Substitutions at a nanobody interface with an HSP90-like ATPase domain

The chemical problem at this site was to cover greasy side chains without stranding the polar groups among them. Its loops and neighboring helix mixed leucine, proline and phenylalanine with serine, histidine and exposed backbone, and a polar group that gives up water generally needs a new hydrogen-bond partner. The target was a histidine kinase/HSP90-like ATPase domain-containing protein from Chroococcales, and the binder was a nanobody. All structures and binding outcomes here were estimated by computation, and none has been measured.

Target sequence: MPSEVLNSPSFPLQFHLQVRTELAALIPVLQWFESHGCPFLPESVLWQCKVALAEGFTNTVRYAHKNLPPTTPIDLELTFSSHSLEIKIWDQGQPFDLQAKLNSPQQDPVAPLEMESDRGLLLMRSLTDTLQYIRTGEGRNCLILQKSF

Starting nanobody: QVQLQESGGGLVQAGGSLRLSCAASGNTSNIVMVGWYRQAPGKERELVASISVRGYTKYADSVKGRFTISRDNAKNTVYLQMNSLKPEDTAVYYCAAKEVSDDPYSPSDAEYYDYWGQGTQVTVSS

Numbering runs sequentially along each chain, without an antibody scheme. Initially, the binder's CDR1 and CDR2 loops lay against the target's N-terminal segment and its C38 to P42 stretch, while CDR3 reached the helix carrying target P28 and S35. Each candidate was made from the best design so far, the incumbent, and compared with it. All substitutions are in the binder.

(1) The model suggested that S52M/R54L left affinity far lower than before. In CDR2, S52 had hydrogen-bonded to the backbone of target P39, while R54 lay against target F11 and F40 and bonded to the backbone of target S82. Neither replacement side chain could supply such bonds, but the candidate had no reliable pose, and the two effects could not be separated.

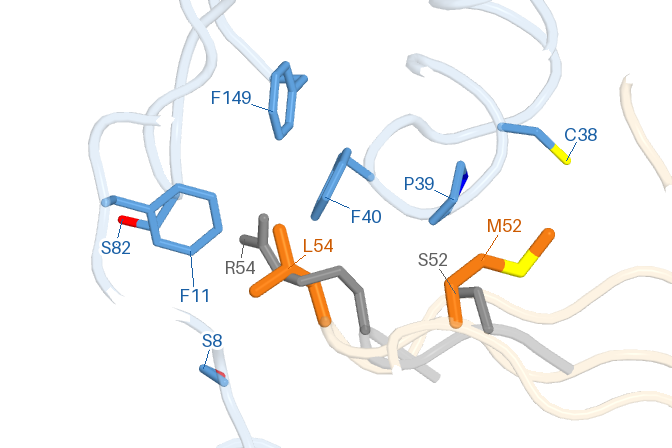
S52M/R54L near target F11, P39, F40 and S82, with old side chains gray, new ones orange and target residues blue. In every panel, a dashed line is a polar contact in that particular model; some don't hold up in repeat predictions, and the text doesn't count them.

(2) The binder was changed by S52A, and what followed was a large predicted impairment of binding. Again no dependable complex emerged. Alanine is serine without its hydroxyl, so added bulk could not be the cause. The likely loss was the hydrogen bond to the carbonyl of target P39.

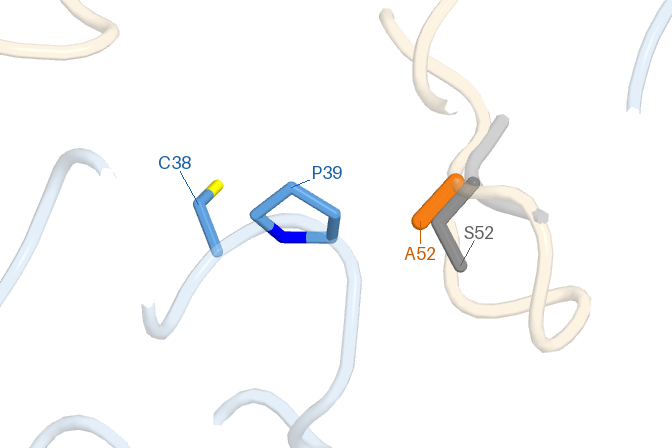
S52A beside target C38 and P39.

(3) Evaluated next, V53L was predicted to bind far more weakly than the incumbent. V53 in CDR2 had nestled among target L6, N7, S8, P39 and F40, touching both main stretches of the site. The leucine candidate could not be placed with confidence. Leucine is longer and branches farther from the backbone, so it may have fitted this junction poorly.

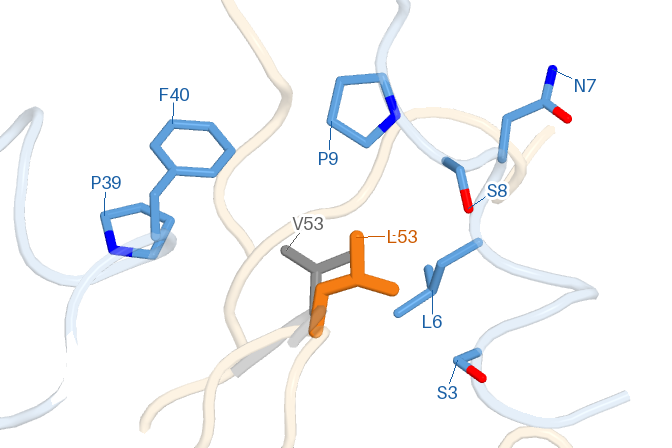
V53L among target L6, N7, S8, P39 and F40.

(4) Provided I51W was present, the binder's grip was expected to hold about as before. I51 in CDR2 had only grazed target L6, and tryptophan found no lasting partner on the target. The large ring apparently added no useful interface, and the incumbent stayed.

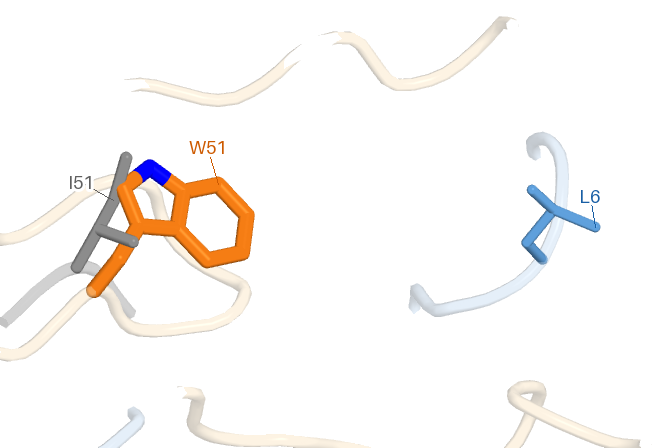
I51W near target L6.

(5) From what the model said, M33I/R54L/D103G/Y105F likely had little effect on binding. In CDR1, I33 gave up methionine's contacts with target C38 and P39. L54 still covered target F11 and F40, without the bond to S82. In CDR3, G103 traded a faint touch on target H36 for a backbone hydrogen bond to S35, and F105 left target P28 to skim Q31 and S35. Gains may have offset losses, and nothing was kept. In this company, at least, arginine at 54 was dispensable.

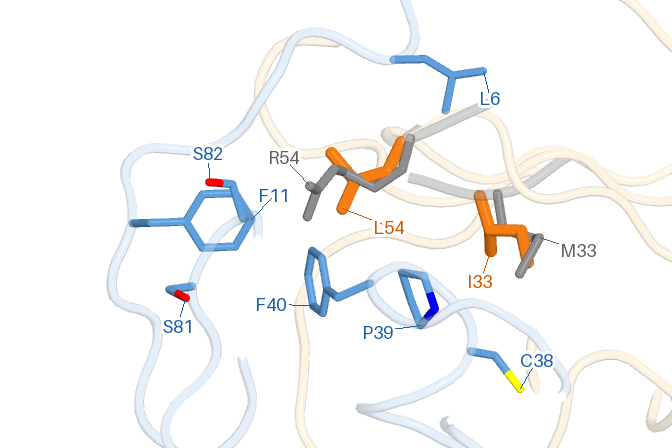
M33I and R54L near target F11, C38, P39, F40 and S82.

(6) For S29G, the predicted binding verdict was neutral. S29 in CDR1 had brushed target N7, and glycine brushed target S3, E4 and N7. Framework A24 and N76 gained packing against target V5, but the incumbent stood. The serine side chain seemed to contribute little.

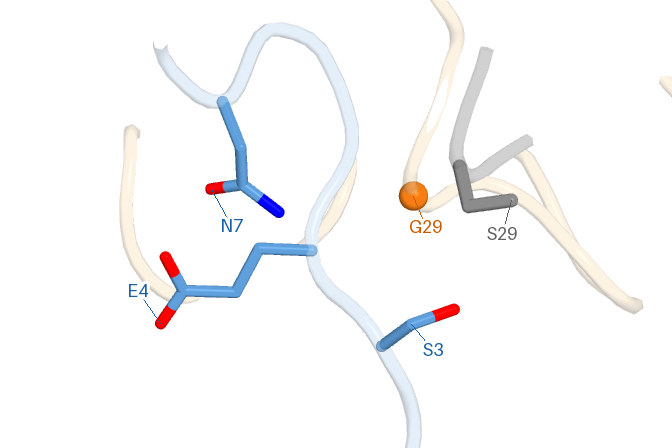
S29G near target S3, E4 and N7.

(7) The model suggested that V53M/R54Q left affinity lower than before. With no trustworthy pose, no new contacts could be assigned. Methionine put a longer chain in the junction between target L6 and F40, while glutamine removed the positive charge and shortened the reach toward target S82. A poor fit at 53 would agree with candidate 3, though either substitution could have contributed.

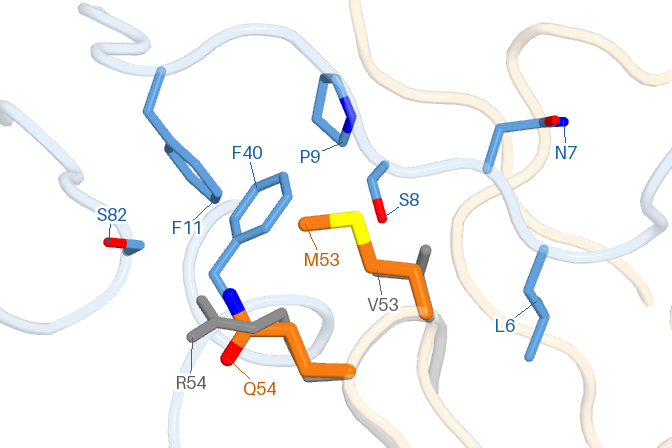
V53M/R54Q near target L6, F11, F40 and S82.

(8) The binder was changed by V53L/P104L, and the predicted consequence was impairment. L53 touched target S8 and P9 but lacked valine's contacts with L6, N7, P39 and F40. In CDR3, L104 reached target W32, where proline had no stable contact. Leucine against an indole ring is a sensible hydrophobic pairing, and it may explain why the setback was milder than with V53L alone.

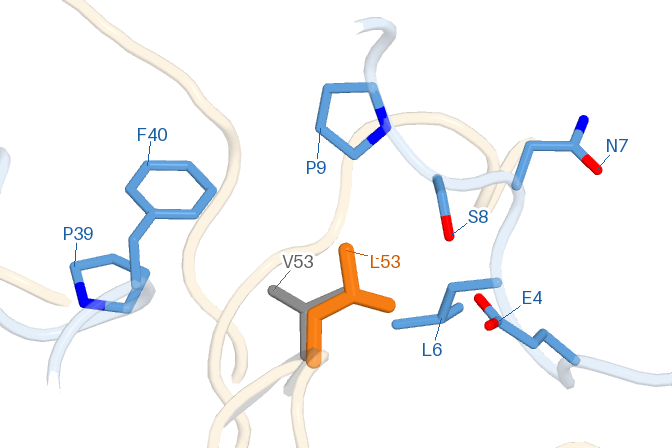
V53L near target L6, S8, P9 and F40.

(9) On evaluation, S106V/E111S was predicted to bind more strongly than the incumbent, and replaced it. In CDR3, S106 had scarcely reached target Q31, whereas valine packed against target S35, plausibly adding nonpolar cover to the helix. Position 111 had no persistent contact before or after, although removing its charge could have mattered indirectly. Both substitutions were carried forward, with the credit undivided.

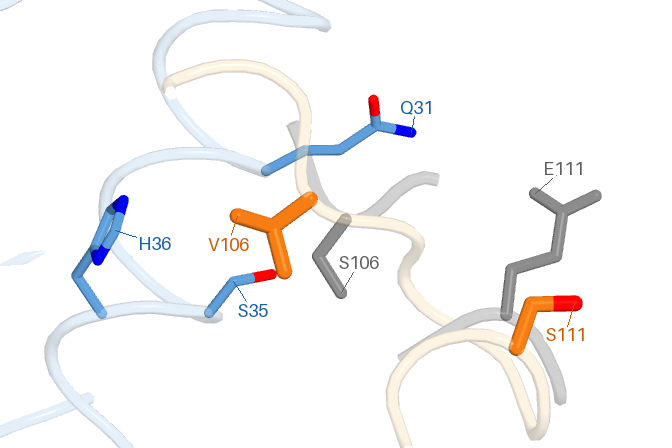
S106V/E111S near target Q31, S35 and H36.

(10) With V100L present, the binder's hold was predicted to tighten, and this candidate became the incumbent. The CDR3 side chain switched from target F15 to F40, and binder V106 gained a backbone hydrogen bond to target Q31. Leucine's extra reach probably helped it meet an aromatic ring already contacted by CDR1 and CDR2.

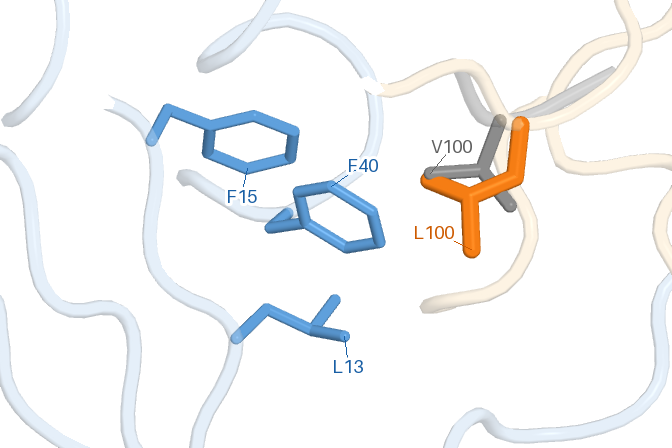
V100L near target L13, F15 and F40.

(11) From what the model said, M33V likely diminished binding. Methionine had spanned target C38 and P39, while the shorter valine reached only P39, and binder V106 lost its bond to target Q31. Reduced packing was a plausible cause. Isoleucine had lost both contacts in candidate 5 without a net penalty, but the accompanying substitutions there may have compensated.

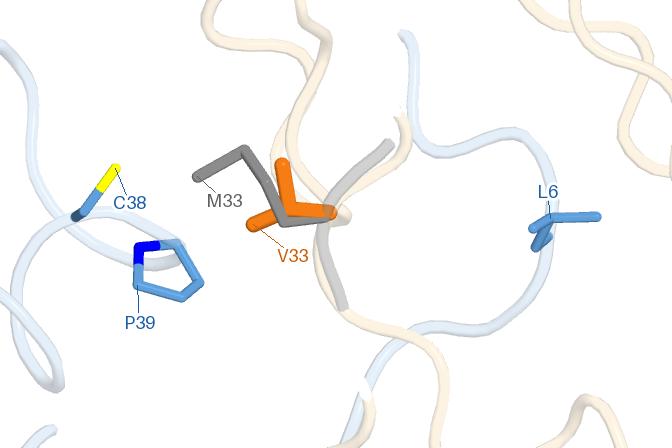
M33V beside target C38 and P39.

(12) For V32Q/V53A, the computed binding verdict was strongly unfavorable. Q32 in CDR1 retained valine's contacts with target P39 and F40, but brought a polar amide to that nonpolar surface. A53 kept only target L6, losing N7, P9 and F40. CDR3 also exchanged several backbone hydrogen bonds along the target helix. An underfilled junction and a poorly satisfied amide were both possible explanations.

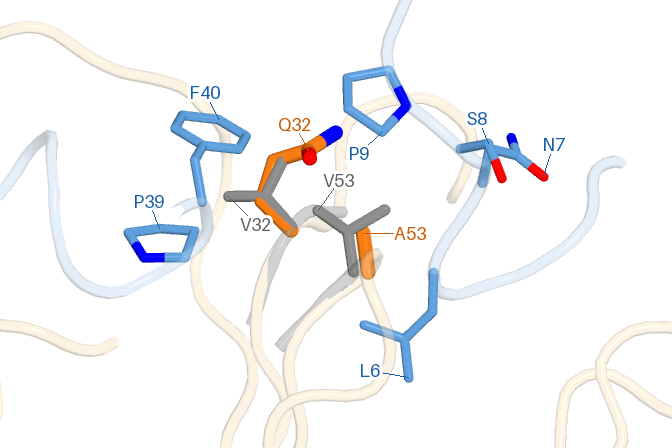
V32Q/V53A near target L6, P9, P39 and F40.

(13) The model suggested that V32M/Y112N left affinity far lower than before. M32 still lay on target P39 and F40, whereas asparagine in CDR3 lost the contact Y112 had made with target S35. Binder V106 lost its bond to target Q31, although K98 and I31 gained bonds to target S35 and L6, respectively. Removing the ring or adding a flexible methionine may have hurt, but the contacts did not explain so large a drop.

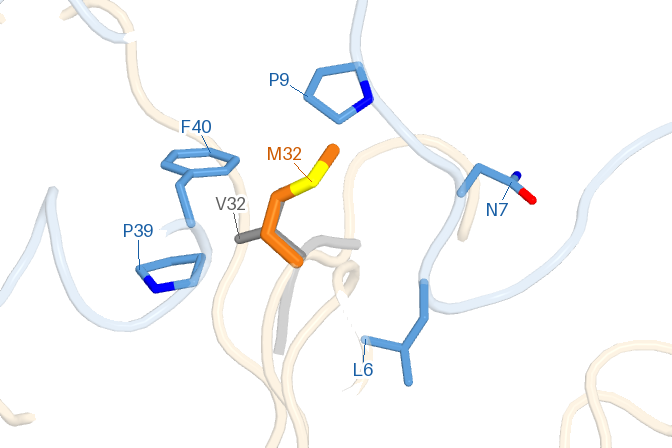
V32M beside target P39 and F40.

(14) The binder was changed by D102N, with no net effect predicted for binding. This CDR3 aspartate had lightly touched target F15, and asparagine was equally peripheral at target Q14 and F15. The negative charge apparently mattered little in this setting, and D102 remained.

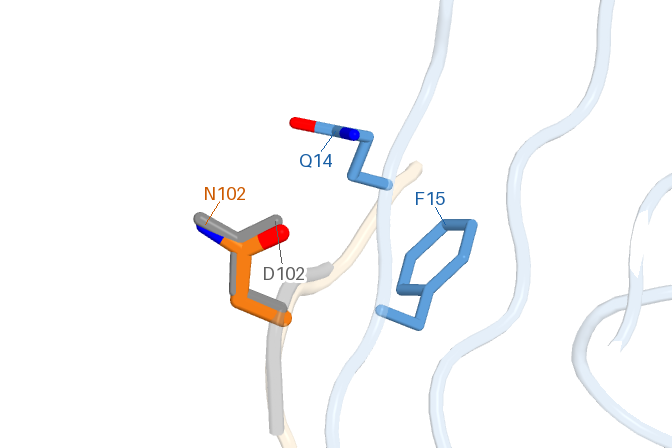
D102N near target Q14 and F15.

(15) When evaluated, V34M/R54Y was predicted to bind far more weakly than the incumbent. In CDR1, M34 lost valine's contact with target L6. Y54 kept target F11 and F40, added S8, and bonded to the backbone of P9 instead of S82. Binder V53 slipped off target F40, and V106 off target H36. The larger methionine or the rigid ring may have disturbed the surrounding fit, but neither was tested alone.

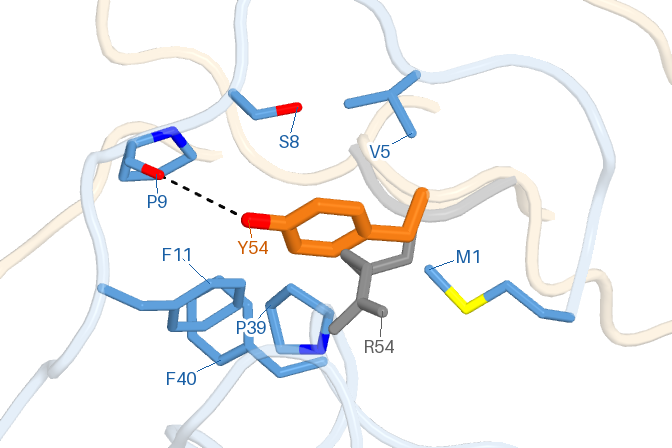
R54Y near target S8, P9, F11 and F40.

(16) Provided S29P/V32I/D103T/P104L was present, the binder's hold was expected to tighten, and all four substitutions were kept. P29 replaced faint contacts at target S3 and E4 with a backbone hydrogen bond to N7, perhaps by stiffening CDR1, and binder I31 also bonded to N7. I32 retained target P39 and F40 with a slightly larger branched side chain. The backbone bond at 103 moved from target H36 to S35. L104, replacing a proline that only skimmed the target, packed on W32 and bonded through its backbone to S35. Binder V106 lost its Q31 bond and S35 packing on the target. No single substitution could be credited.

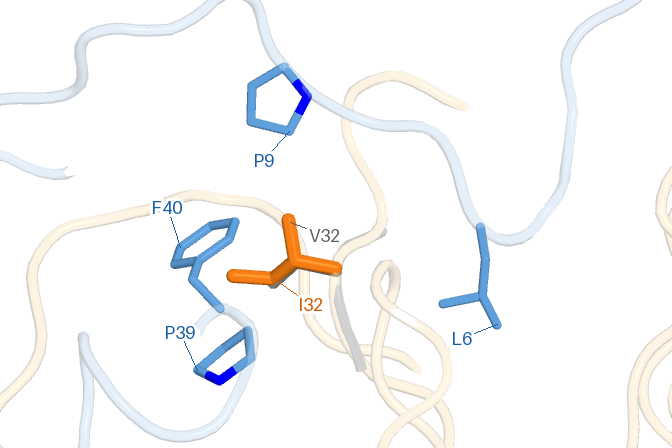
V32I near target L6, P9, P39 and F40.

Candidate 16 was the best design overall, with a confidently modelled interface and predicted binding far stronger than at the start. It carried S29P/V32I/V100L/D103T/P104L/S106V/E111S.

Final nanobody: QVQLQESGGGLVQAGGSLRLSCAASGNTPNIIMVGWYRQAPGKERELVASISVRGYTKYADSVKGRFTISRDNAKNTVYLQMNSLKPEDTAVYYCAAKELSDTLYVPSDASYYDYWGQGTQVTVSS

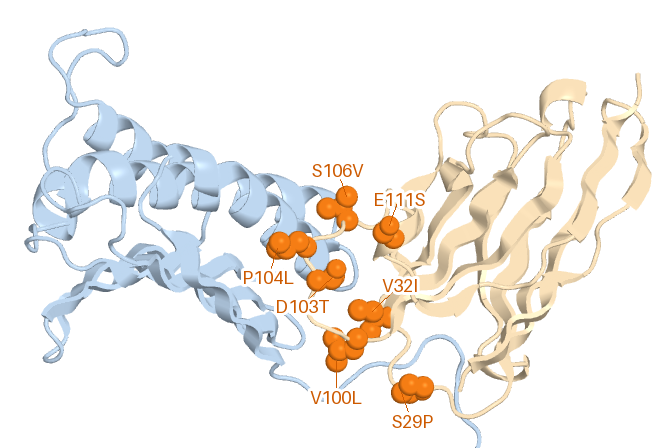
The whole final complex, with the target pale blue, the binder pale orange and side chains that differ from the start as orange spheres.

The predictions favored close nonpolar cover of target L6, P39 and F40, supported by hydrogen bonds to the target backbone. The clearest preferences in the binder were S52, with its hydroxyl at target P39, and the compact V53 between target L6 and F40. Methionine was preferred to valine at binder position 33, and leucine to valine at 100, where the final side chain rested on target P9. Evidence from combined substitutions favored valine or isoleucine at binder position 32, P29 beside target N7, and a CDR3 that laid L104 and V106 on the target helix while its backbone bonded to S35.

The predictions argued against removing the hydroxyl at binder position 52, lengthening or shrinking V53, and shortening M33 on its own. They also gave reason for caution with V32Q, V32M, V34M, R54Q, R54Y and Y112N, each seen only in a pair that fared poorly. Extra bulk at binder position 51 and loss of charge at 102 brought no predicted benefit.